Antibody mutations against a bacterial KTSC domain

An arginine on a strand near the C-terminus marks the binding site on this target, a bacterial KTSC domain-containing protein. It has a phenylalanine as its neighbour and shares the site with several acidic residues. The binder is an antibody Fv made of a VH and a VL chain. All structures and binding effects described here are computed predictions, not experimental measurements.

Target sequence: MEQYANLNGHSGVMRYEISEDAIEIIFNDRSTYLYNAEKPGVKAVAEMQRLARIGMGLETYIQRHVRSDYFRKIR

Starting design: VH: EVQLVQSGAEVKKPGESLKISCKGSGYTLTLVAFGWVRQMPGKGLEWMGDILLRFKFKYYSEKFKVQVTISADKSISTAYLQWSSLKASDTAMYYCARLVRKRGVALDYWGQGTLVTVSS VL: DIVMTQTPLSLSVTPGQPASISCRSSQSLLDYGGKNKLHWYLQKPGQSPQLLIYEASNRFEGVPDRFSGSGSGTDFTLKISRVEAEDVGVYYCMQSLIVPLTFGQGTKVEIK

Co-folded model of the target and the binder:
Amino acid sequence: MEQYANLNGHSGVMRYEISEDAIEIIFNDRSTYLYNAEKPGVKAVAEMQRLARIGMGLETYIQRHVRSDYFRKIR
Amino acid sequence: EVQLVQSGAEVKKPGESLKISCKGSGYTLTLVAFGWVRQMPGKGLEWMGDILLRFKFKYYSEKFKVQVTISADKSISTAYLQWSSLKASDTAMYYCARLVRKRGVALDYWGQGTLVTVSS
Amino acid sequence: DIVMTQTPLSLSVTPGQPASISCRSSQSLLDYGGKNKLHWYLQKPGQSPQLLIYEASNRFEGVPDRFSGSGSGTDFTLKISRVEAEDVGVYYCMQSLIVPLTFGQGTKVEIK
């Protein structure tokens, strides 16, 4: 698990784990979601991985472009 | 055409190790998760955990997470369930099943089961 | 963990008569996208479990239309409009909303 830099300071994303065509995200309320090539798809996951590494814009991207299209809720 | 084929029945003694397998075929392998389900004699179904073959993500029931290891070899489309030291209480039927997001993270196709008998 | 409670635990049915099985969860199974993560399985004697109904109401491939699922939130029902001899076995509900995935206790259906 990598720490999300949260460069904006306002994101609820805390940590993430990147794998080929997938990302697992832990939010500040401890909820955990898995996103992959099936849901929301390869293009969306690639952008989420890019934003996660940057440390800015990830939660906004999810809210605007992914919404409820996660593969699996863990917690 | 979807098939999950498990390794054969095992008769073991307490303290022995064991690794059983589940091989999938007939579908796109890169988007598949395999779950393991235990059924003790005369009892119901218990989800033990699952693993995504292409990805490093695996999840366990807390009950099983220190008792077993779930692993996979995506090059041969195979998931594994293993014990380092079997106990008599591990006597059960073990099923693998395919976990599919398209059907709400349901276990849609099941293997034939592997009966594990642990007795002295 | 989400607790899944089935009623009845055992059911004897005259051939050709309807059967109904209830499943209740300890919390709502309605996900963020408006889908109920509740599934029904049948384990026939000596066989592996097989998926019957996914996401509360959708029949899986090859499942006869005498099987139907309904319900939302915490209360779900599986109905068999006319029970046949091949329908005997143990029926399970299962939730996939969160880890760990959890099954109900099972409902044994018999022909009398």
């Amino acid at each position: 698990m990598e720490q999300y830099a949260n460069l904006n300071g306002h994101s609820g994303v805390m940590r993430y784990e990147i794998s080929e065509d997938a990302i697992e995200i832990i939010f500040n309320d401890r909820s955990t979601y898995l996103y992959n090539a099936e849901k929301p798809g390869v293009k969306a996951v690639a952008e989420m991985q890019r934003l996660a590494r940057i440390g800015m814009g990830l939660e906004t991207y999810i809210q605007r472009h992914v919404r409820s299209d996660y593969f699996r809720k863990i917690r | 055409e979807v098939q999950l084929v498990q390794s054969g029945a095992e008769v073991k003694k307490p303290g022995e190790s064991l690794k059983i397998s589940c091989k999938g075929s007939g579908y796109t392998l890169t988007l598949v998760a395999f779950g393991w389900v235990r059924q003790m004699p005369g009892k119901g179904l218990e989800w033990m955990g699952d693993i995504l073959l292409r990805f490093k993500f695996k999840y366990y029931s807390e009950k099983f997470k220190v008792q077993v290891t779930i692993s996979a070899d995506k090059s041969i489309s195979t998931a594994y369930l293993q014990w380092s030291s079997l106990k008599a209480s591990d006597t059960a039927m073990y099923y693998c099943a395919r976990l599919v997001r398209k059907r709400g993270v349901a276990l849609d196709y099941w293997g034939q089961g592997t009966l594990v008998t642990v007795s002295s | 963990d989400i607790v899944m409670t089935q009623t009845p635990l055992s059911l004897s049915v005259t051939p050709g008569q309807p059967a109904s099985i209830s499943c209740r969860s300890s919390q709502s199974l309605l996900d963020y996208g408006g889908k109920n993560k509740l599934h029904w399985y049948l384990q026939k004697p000596g066989q592996s479990p097989q998926l019957l109904i996914y996401e509360a109401s959708n029949r899986f491939e090859g499942v006869p239309d005498r099987f139907s699922g309904s319900g939302s939130g915490t209360d779900f029902t599986l109905k068999i409009s006319r029970v046949e001899a091949e329908d005997v076995g143990v029926y399970y509900c299962m939730q996939s909303l969160i880890v760990p995935l959890t099954f109900g206790q099972g409902t044994k259906v018999e022909i009398k």

Numbering runs sequentially along each chain. At the start, the target's arginine, Arg72, forms a salt bridge with VH Asp50, while the rest of CDR-H2 meets the target's Glu17 to Glu24 stretch and the area around Leu34. CDR-H3 lies against target Phe71, and CDR-L3 follows the target's C-terminal strand. Each trial is built on the running best and compared with it.

What happens with VH R54K, in CDR-H2? The design scores about level with the start. VH Arg54 rests against target Glu20 and forms salt bridges with it and Asp21. Lysine keeps the packing and the bridge to Asp21, so the bridge to Glu20 appears dispensable. The start remains the running best.

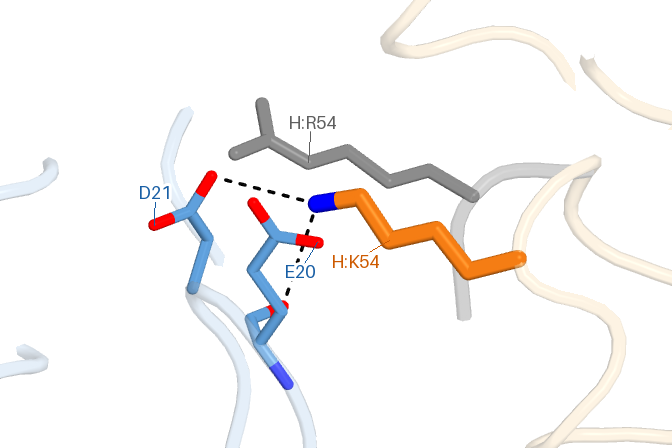
VH R54K beside target Glu20 and Asp21, with the old side chain in gray, the new one in orange and target residues in blue. Each close-up shows one of several predicted models, with close polar atoms joined by dashes; the text goes by what most predictions agree on, which may be fewer bonds.

How does VH R54H fare at the same position? The modelled interface is again essentially unchanged, and arginine stays. Histidine, shorter and mostly neutral, loses the salt bridges and only grazes target Glu20. Charge pairing between this position and the acidic loop therefore seems to contribute little.

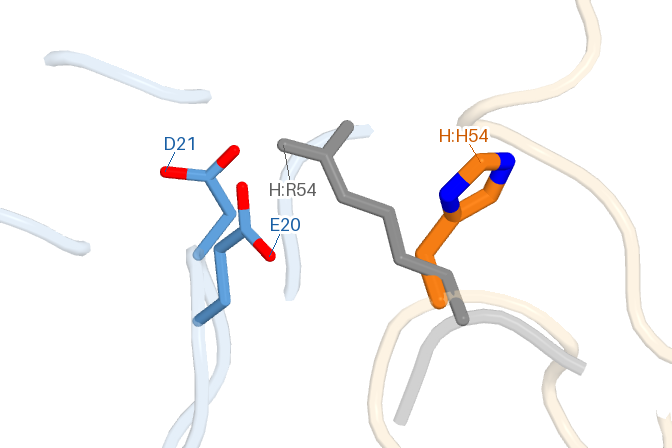
VH R54H with target Glu20 and Asp21.

What does VH Y59S do, further along CDR-H2? It scores below the running best and is dropped. VH Tyr59 hydrogen bonds to target Glu24 and lies against both Glu24 and Ile74. With serine, the complex cannot be modelled reliably, so there are no new contacts to read. Serine has a hydroxyl too, but is probably too short to do the tyrosine's work.

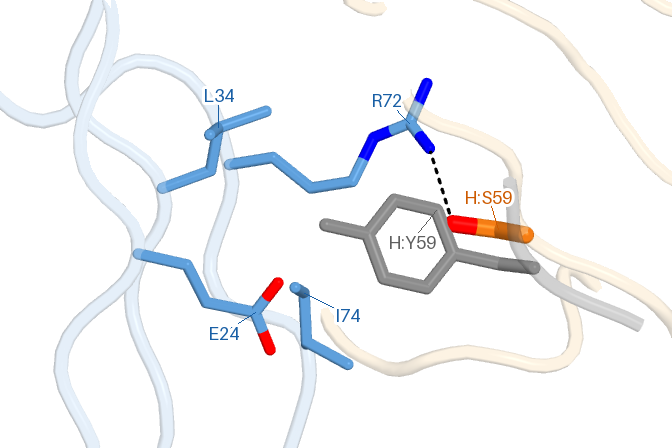
VH Y59S among target Glu24, Leu34, Arg72 and Ile74.

What about a longer side chain there, VH Y59M? The modelled interface deteriorates, and tyrosine is retained. This variant also has no dependable placement on the target. Methionine offers hydrophobic bulk but neither a ring nor a hydroxyl for target Glu24. Together with serine, it suggests that the position needs reach, packing and hydrogen bonding in one side chain.

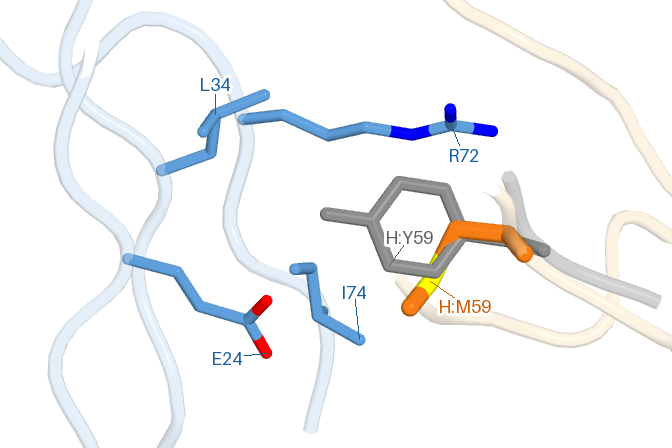
VH Y59M among target Glu24, Leu34, Arg72 and Ile74.

How does the design respond to VH L52D, also in CDR-H2? It scores below the running best, so the mutation is set aside. VH Leu52 sits against target Leu34, whereas the aspartate variant yields no trustworthy arrangement of the complex. A likely reason is that a carboxylate must give up water to sit beside a hydrophobic side chain and gets little in return.

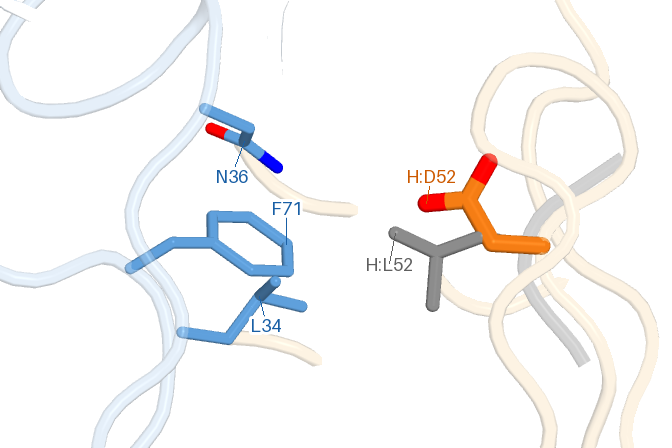
VH L52D near target Leu34, Asn36 and Phe71.

What comes of VH L99I, in CDR-H3? The result is about even, and leucine stays. VH Leu99 packs against target Phe71, while isoleucine, which branches closer to the backbone, just brushes target Arg72. The contacts do not explain why the lost packing carries no evident cost.

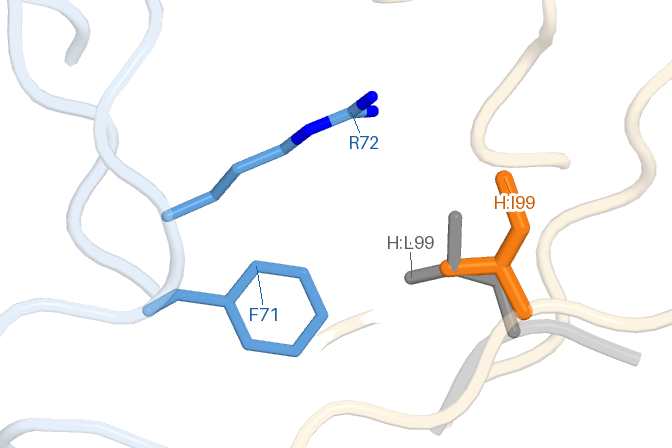
VH L99I with target Phe71 and Arg72.

What follows from reversing a CDR-H3 charge with VH K102D? The design scores much as before, and the mutation is not kept. VH Lys102 hydrogen bonds to target Glu38 through its backbone. Aspartate makes only glancing contact there, and VH Phe55 loses its packing against target Glu20. The lysine has no salt bridge to lose, which may be why its charge matters so little.

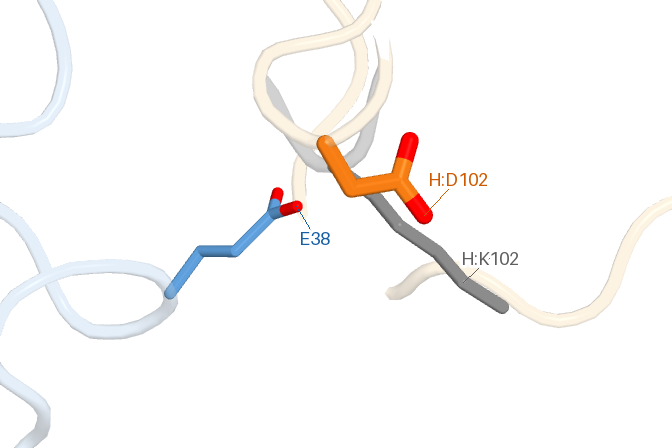
VH K102D beside target Glu38.

What is the effect of VL Y32D, in CDR-L1? The modelled interface improves, making this the running best. VL Tyr32 lies against the target loop residues Ser68 and Tyr70. Aspartate keeps the contact with Tyr70 and forms a hydrogen bond to target Tyr33. A smaller side chain may fit more easily against this loop, though the trial cannot separate size from the new bond.

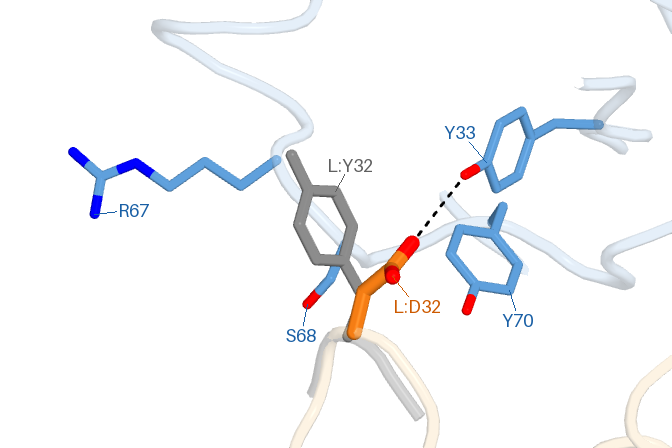
VL Y32D among target Tyr33, Arg67, Ser68 and Tyr70.

How does VH R54H behave now that VL Asp32 is in place? It scores on a par with the running best and is not adopted. The arginine's salt bridges to target Glu20 and Asp21 give way to a hydrogen bond and packing with Glu20. Histidine sits closer to the target than in its earlier trial, yet the outcome is the same, which points to a tolerant position.

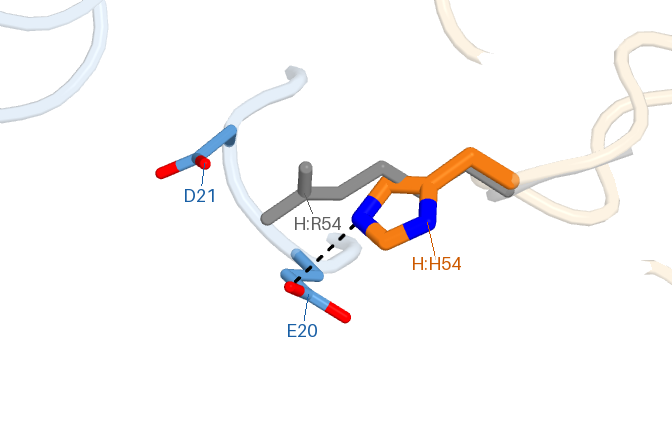
VH R54H next to target Glu20 and Asp21.

What does VH V105N bring to CDR-H3? The modelled interface holds steady, and the running best is unchanged. VH Val105 leans on target Arg72, which asparagine scarcely reaches. Elsewhere, VH Arg101 comes near the like-charged target Lys39, and VL Ile98 loses contact with target Lys73. These shifts look unfavorable, so the contacts do not account for the even result.

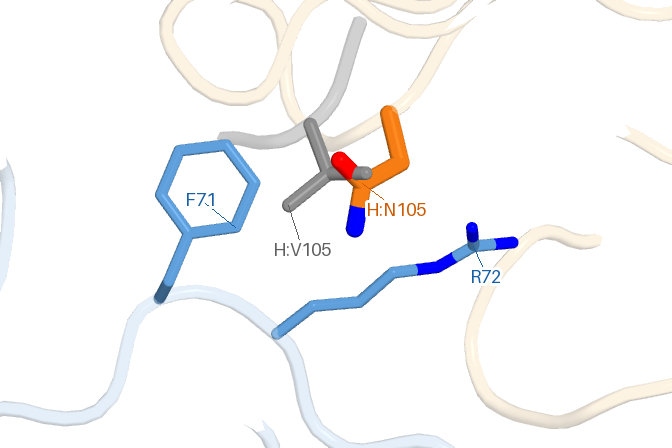
VH V105N with target Phe71 and Arg72.

And what of VH V105H at that position? It scores above the running best and is carried forward. Where valine meets only target Arg72, histidine packs against both Phe71 and Arg72 and hydrogen bonds to the Phe71 backbone. A flat ring with polar nitrogens plausibly suits this strand by covering surface and bonding at once, which asparagine does not achieve.

Other residues adjust and may share in the effect. VH Leu31 gains contact with target Phe71. VH Arg101 trades its hydrogen bonds to the backbone of target Tyr70 and Phe71 for a salt bridge with Glu38, while drawing close to the positive Lys39.

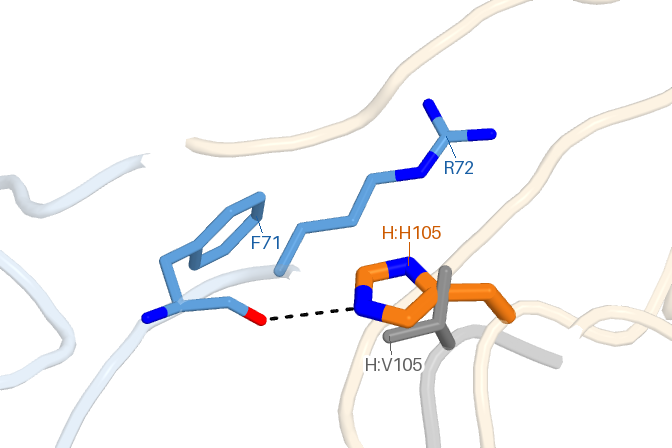
VH V105H with target Phe71 and Arg72.

What happens when VH L52Y puts a ring into CDR-H2? The modelled interface improves, and the mutation joins the running best. Going into this trial, VH Leu52 rests on target Phe71. Tyrosine spans Leu34 and Phe71 and adds a hydrogen bond to target Arg72. The contrast with aspartate suggests that a polar group is welcome here when it comes at the tip of a ring that covers the hydrophobic patch.

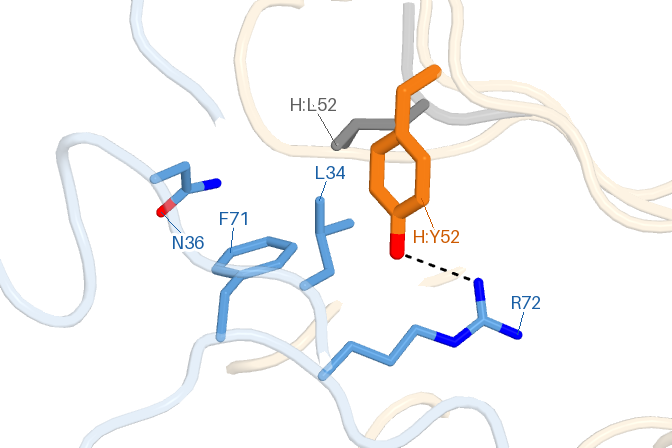
VH L52Y among target Leu34, Asn36, Phe71 and Arg72.

How do VH L31Y in CDR-H1 and VL L97Y in CDR-L3 fare together? The pair scores above the running best, and both are kept. VH Leu31 touches target Glu38 and Phe71; tyrosine retains these contacts, extends to Asn36 and Asp21, and hydrogen bonds to Asp21. VL Leu97 hardly meets target Lys73, whereas tyrosine packs against it. VH Phe55 also regains target Glu20, and VL Asp32 picks up target Ser68. The longer aromatic side chains probably fill space that leucine leaves open, but neither mutation can be credited alone.

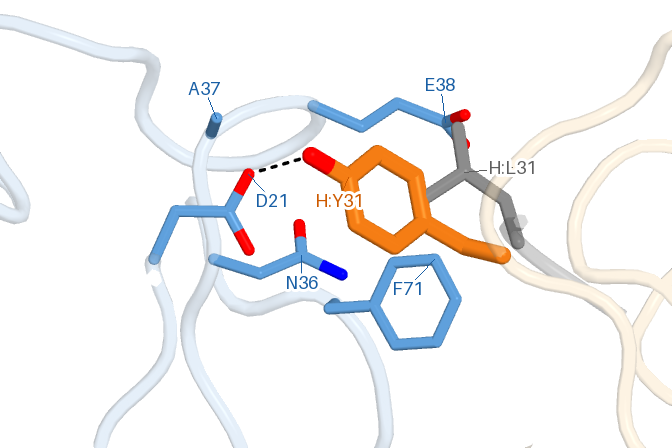
VH L31Y among target Asp21, Asn36, Ala37, Glu38 and Phe71.

What does VL I98W do next door in CDR-L3? It scores about the same as the running best, so isoleucine stays. VL Ile98 lies along target Lys73, Ile74 and Arg75. Tryptophan keeps Lys73 and Arg75 but lets go of Ile74, so its extra bulk apparently finds no more useful surface at the end of this strand.

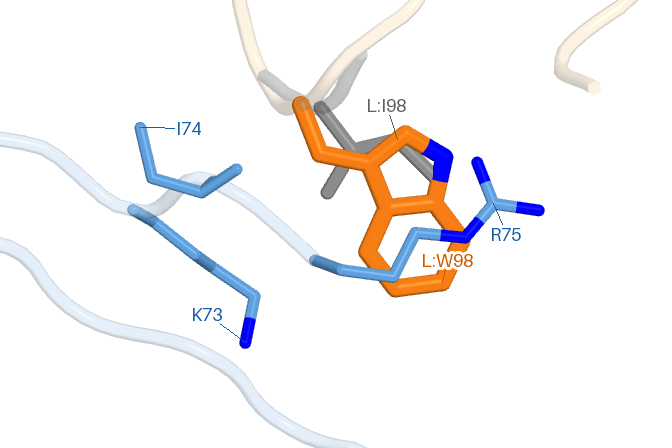
VL I98W alongside target Lys73, Ile74 and Arg75.

What changes with VL V99T, in the same loop? The modelled interface neither improves nor deteriorates appreciably, and valine is retained. Both residues make a backbone-to-backbone hydrogen bond with target Ile74. Threonine exchanges valine's packing for a further hydrogen bond to the Ile74 backbone, and VH Phe57 gains contact with target Ile23. The exchange seems balanced, perhaps because the main-chain pairing survives.

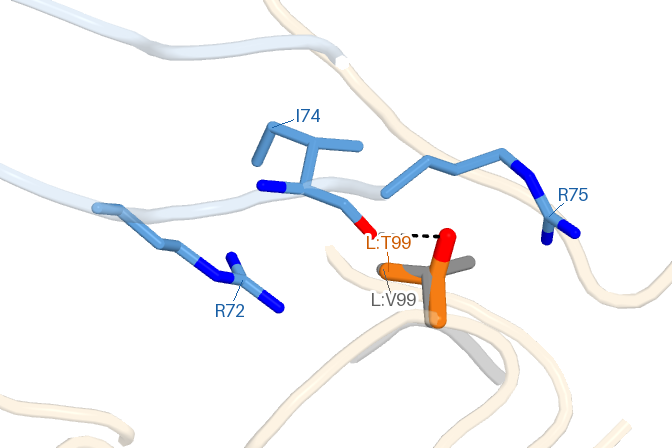
VL V99T near target Arg72, Ile74 and Arg75.

How does VL D32V play out, back in CDR-L1? It scores level with the running best and is not taken up. By now VL Asp32 packs against target Ser68 and Tyr70, and its hydrogen bond goes to Tyr70. Valine keeps the packing without the bond or the charge. The earlier gain at this position may thus owe more to removing tyrosine's bulk than to adding a carboxylate, although the surrounding design has since changed.

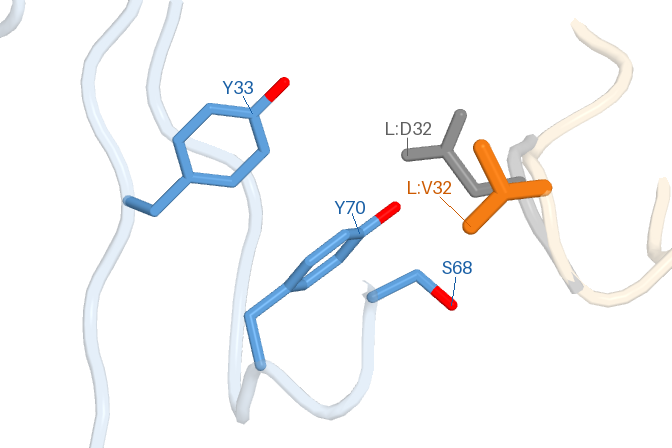
VL D32V with target Tyr33, Ser68 and Tyr70.

Which design comes out best overall? It carries VH L31Y, L52Y and V105H with VL Y32D and L97Y. It scores far above the start, and its interface is predicted with confidence.

Final design: VH: EVQLVQSGAEVKKPGESLKISCKGSGYTLTYVAFGWVRQMPGKGLEWMGDIYLRFKFKYYSEKFKVQVTISADKSISTAYLQWSSLKASDTAMYYCARLVRKRGHALDYWGQGTLVTVSS VL: DIVMTQTPLSLSVTPGQPASISCRSSQSLLDDGGKNKLHWYLQKPGQSPQLLIYEASNRFEGVPDRFSGSGSGTDFTLKISRVEAEDVGVYYCMQSYIVPLTFGQGTKVEIK

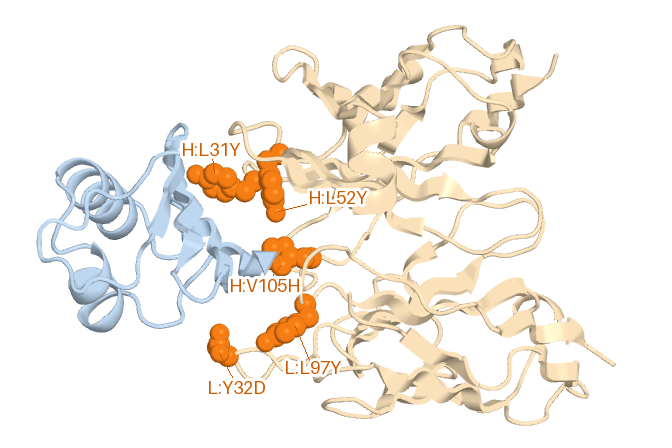
The whole final complex, with the target in pale blue, the binder in pale orange and the side chains that differ from the start as orange spheres.

What does this target want from a binder? The predictions favor rings that both pack and hydrogen bond, arranged around target Leu34, Phe71 and Arg72. VH Tyr52 covers the hydrophobic patch and bonds to Arg72, VH His105 reaches the Phe71 backbone, and VH Tyr59 links target Glu24 and Ile74. Tyrosines at VH 31 and VL 97 are favored as a pair, and at VL 32 a compact side chain, charged or not, appears to suffice.

The modelled interface also rests on salt bridges from VH Asp50 to target Arg72, VH Lys56 to target Glu17 and VH Arg101 to target Glu38, and on VH Phe55 and Phe57 lying over target Ser19, Ala22 and Leu34, though no trial mutates these positions. VL 99 pairs with the backbone of target Ile74 as either valine or threonine, and the mutations tried at VH 54, 99 and 102 and VL 98 make little difference. The predictions argue against aspartate at VH 52, against replacing VH Tyr59 with serine or methionine, and against a bulky tyrosine at VL 32.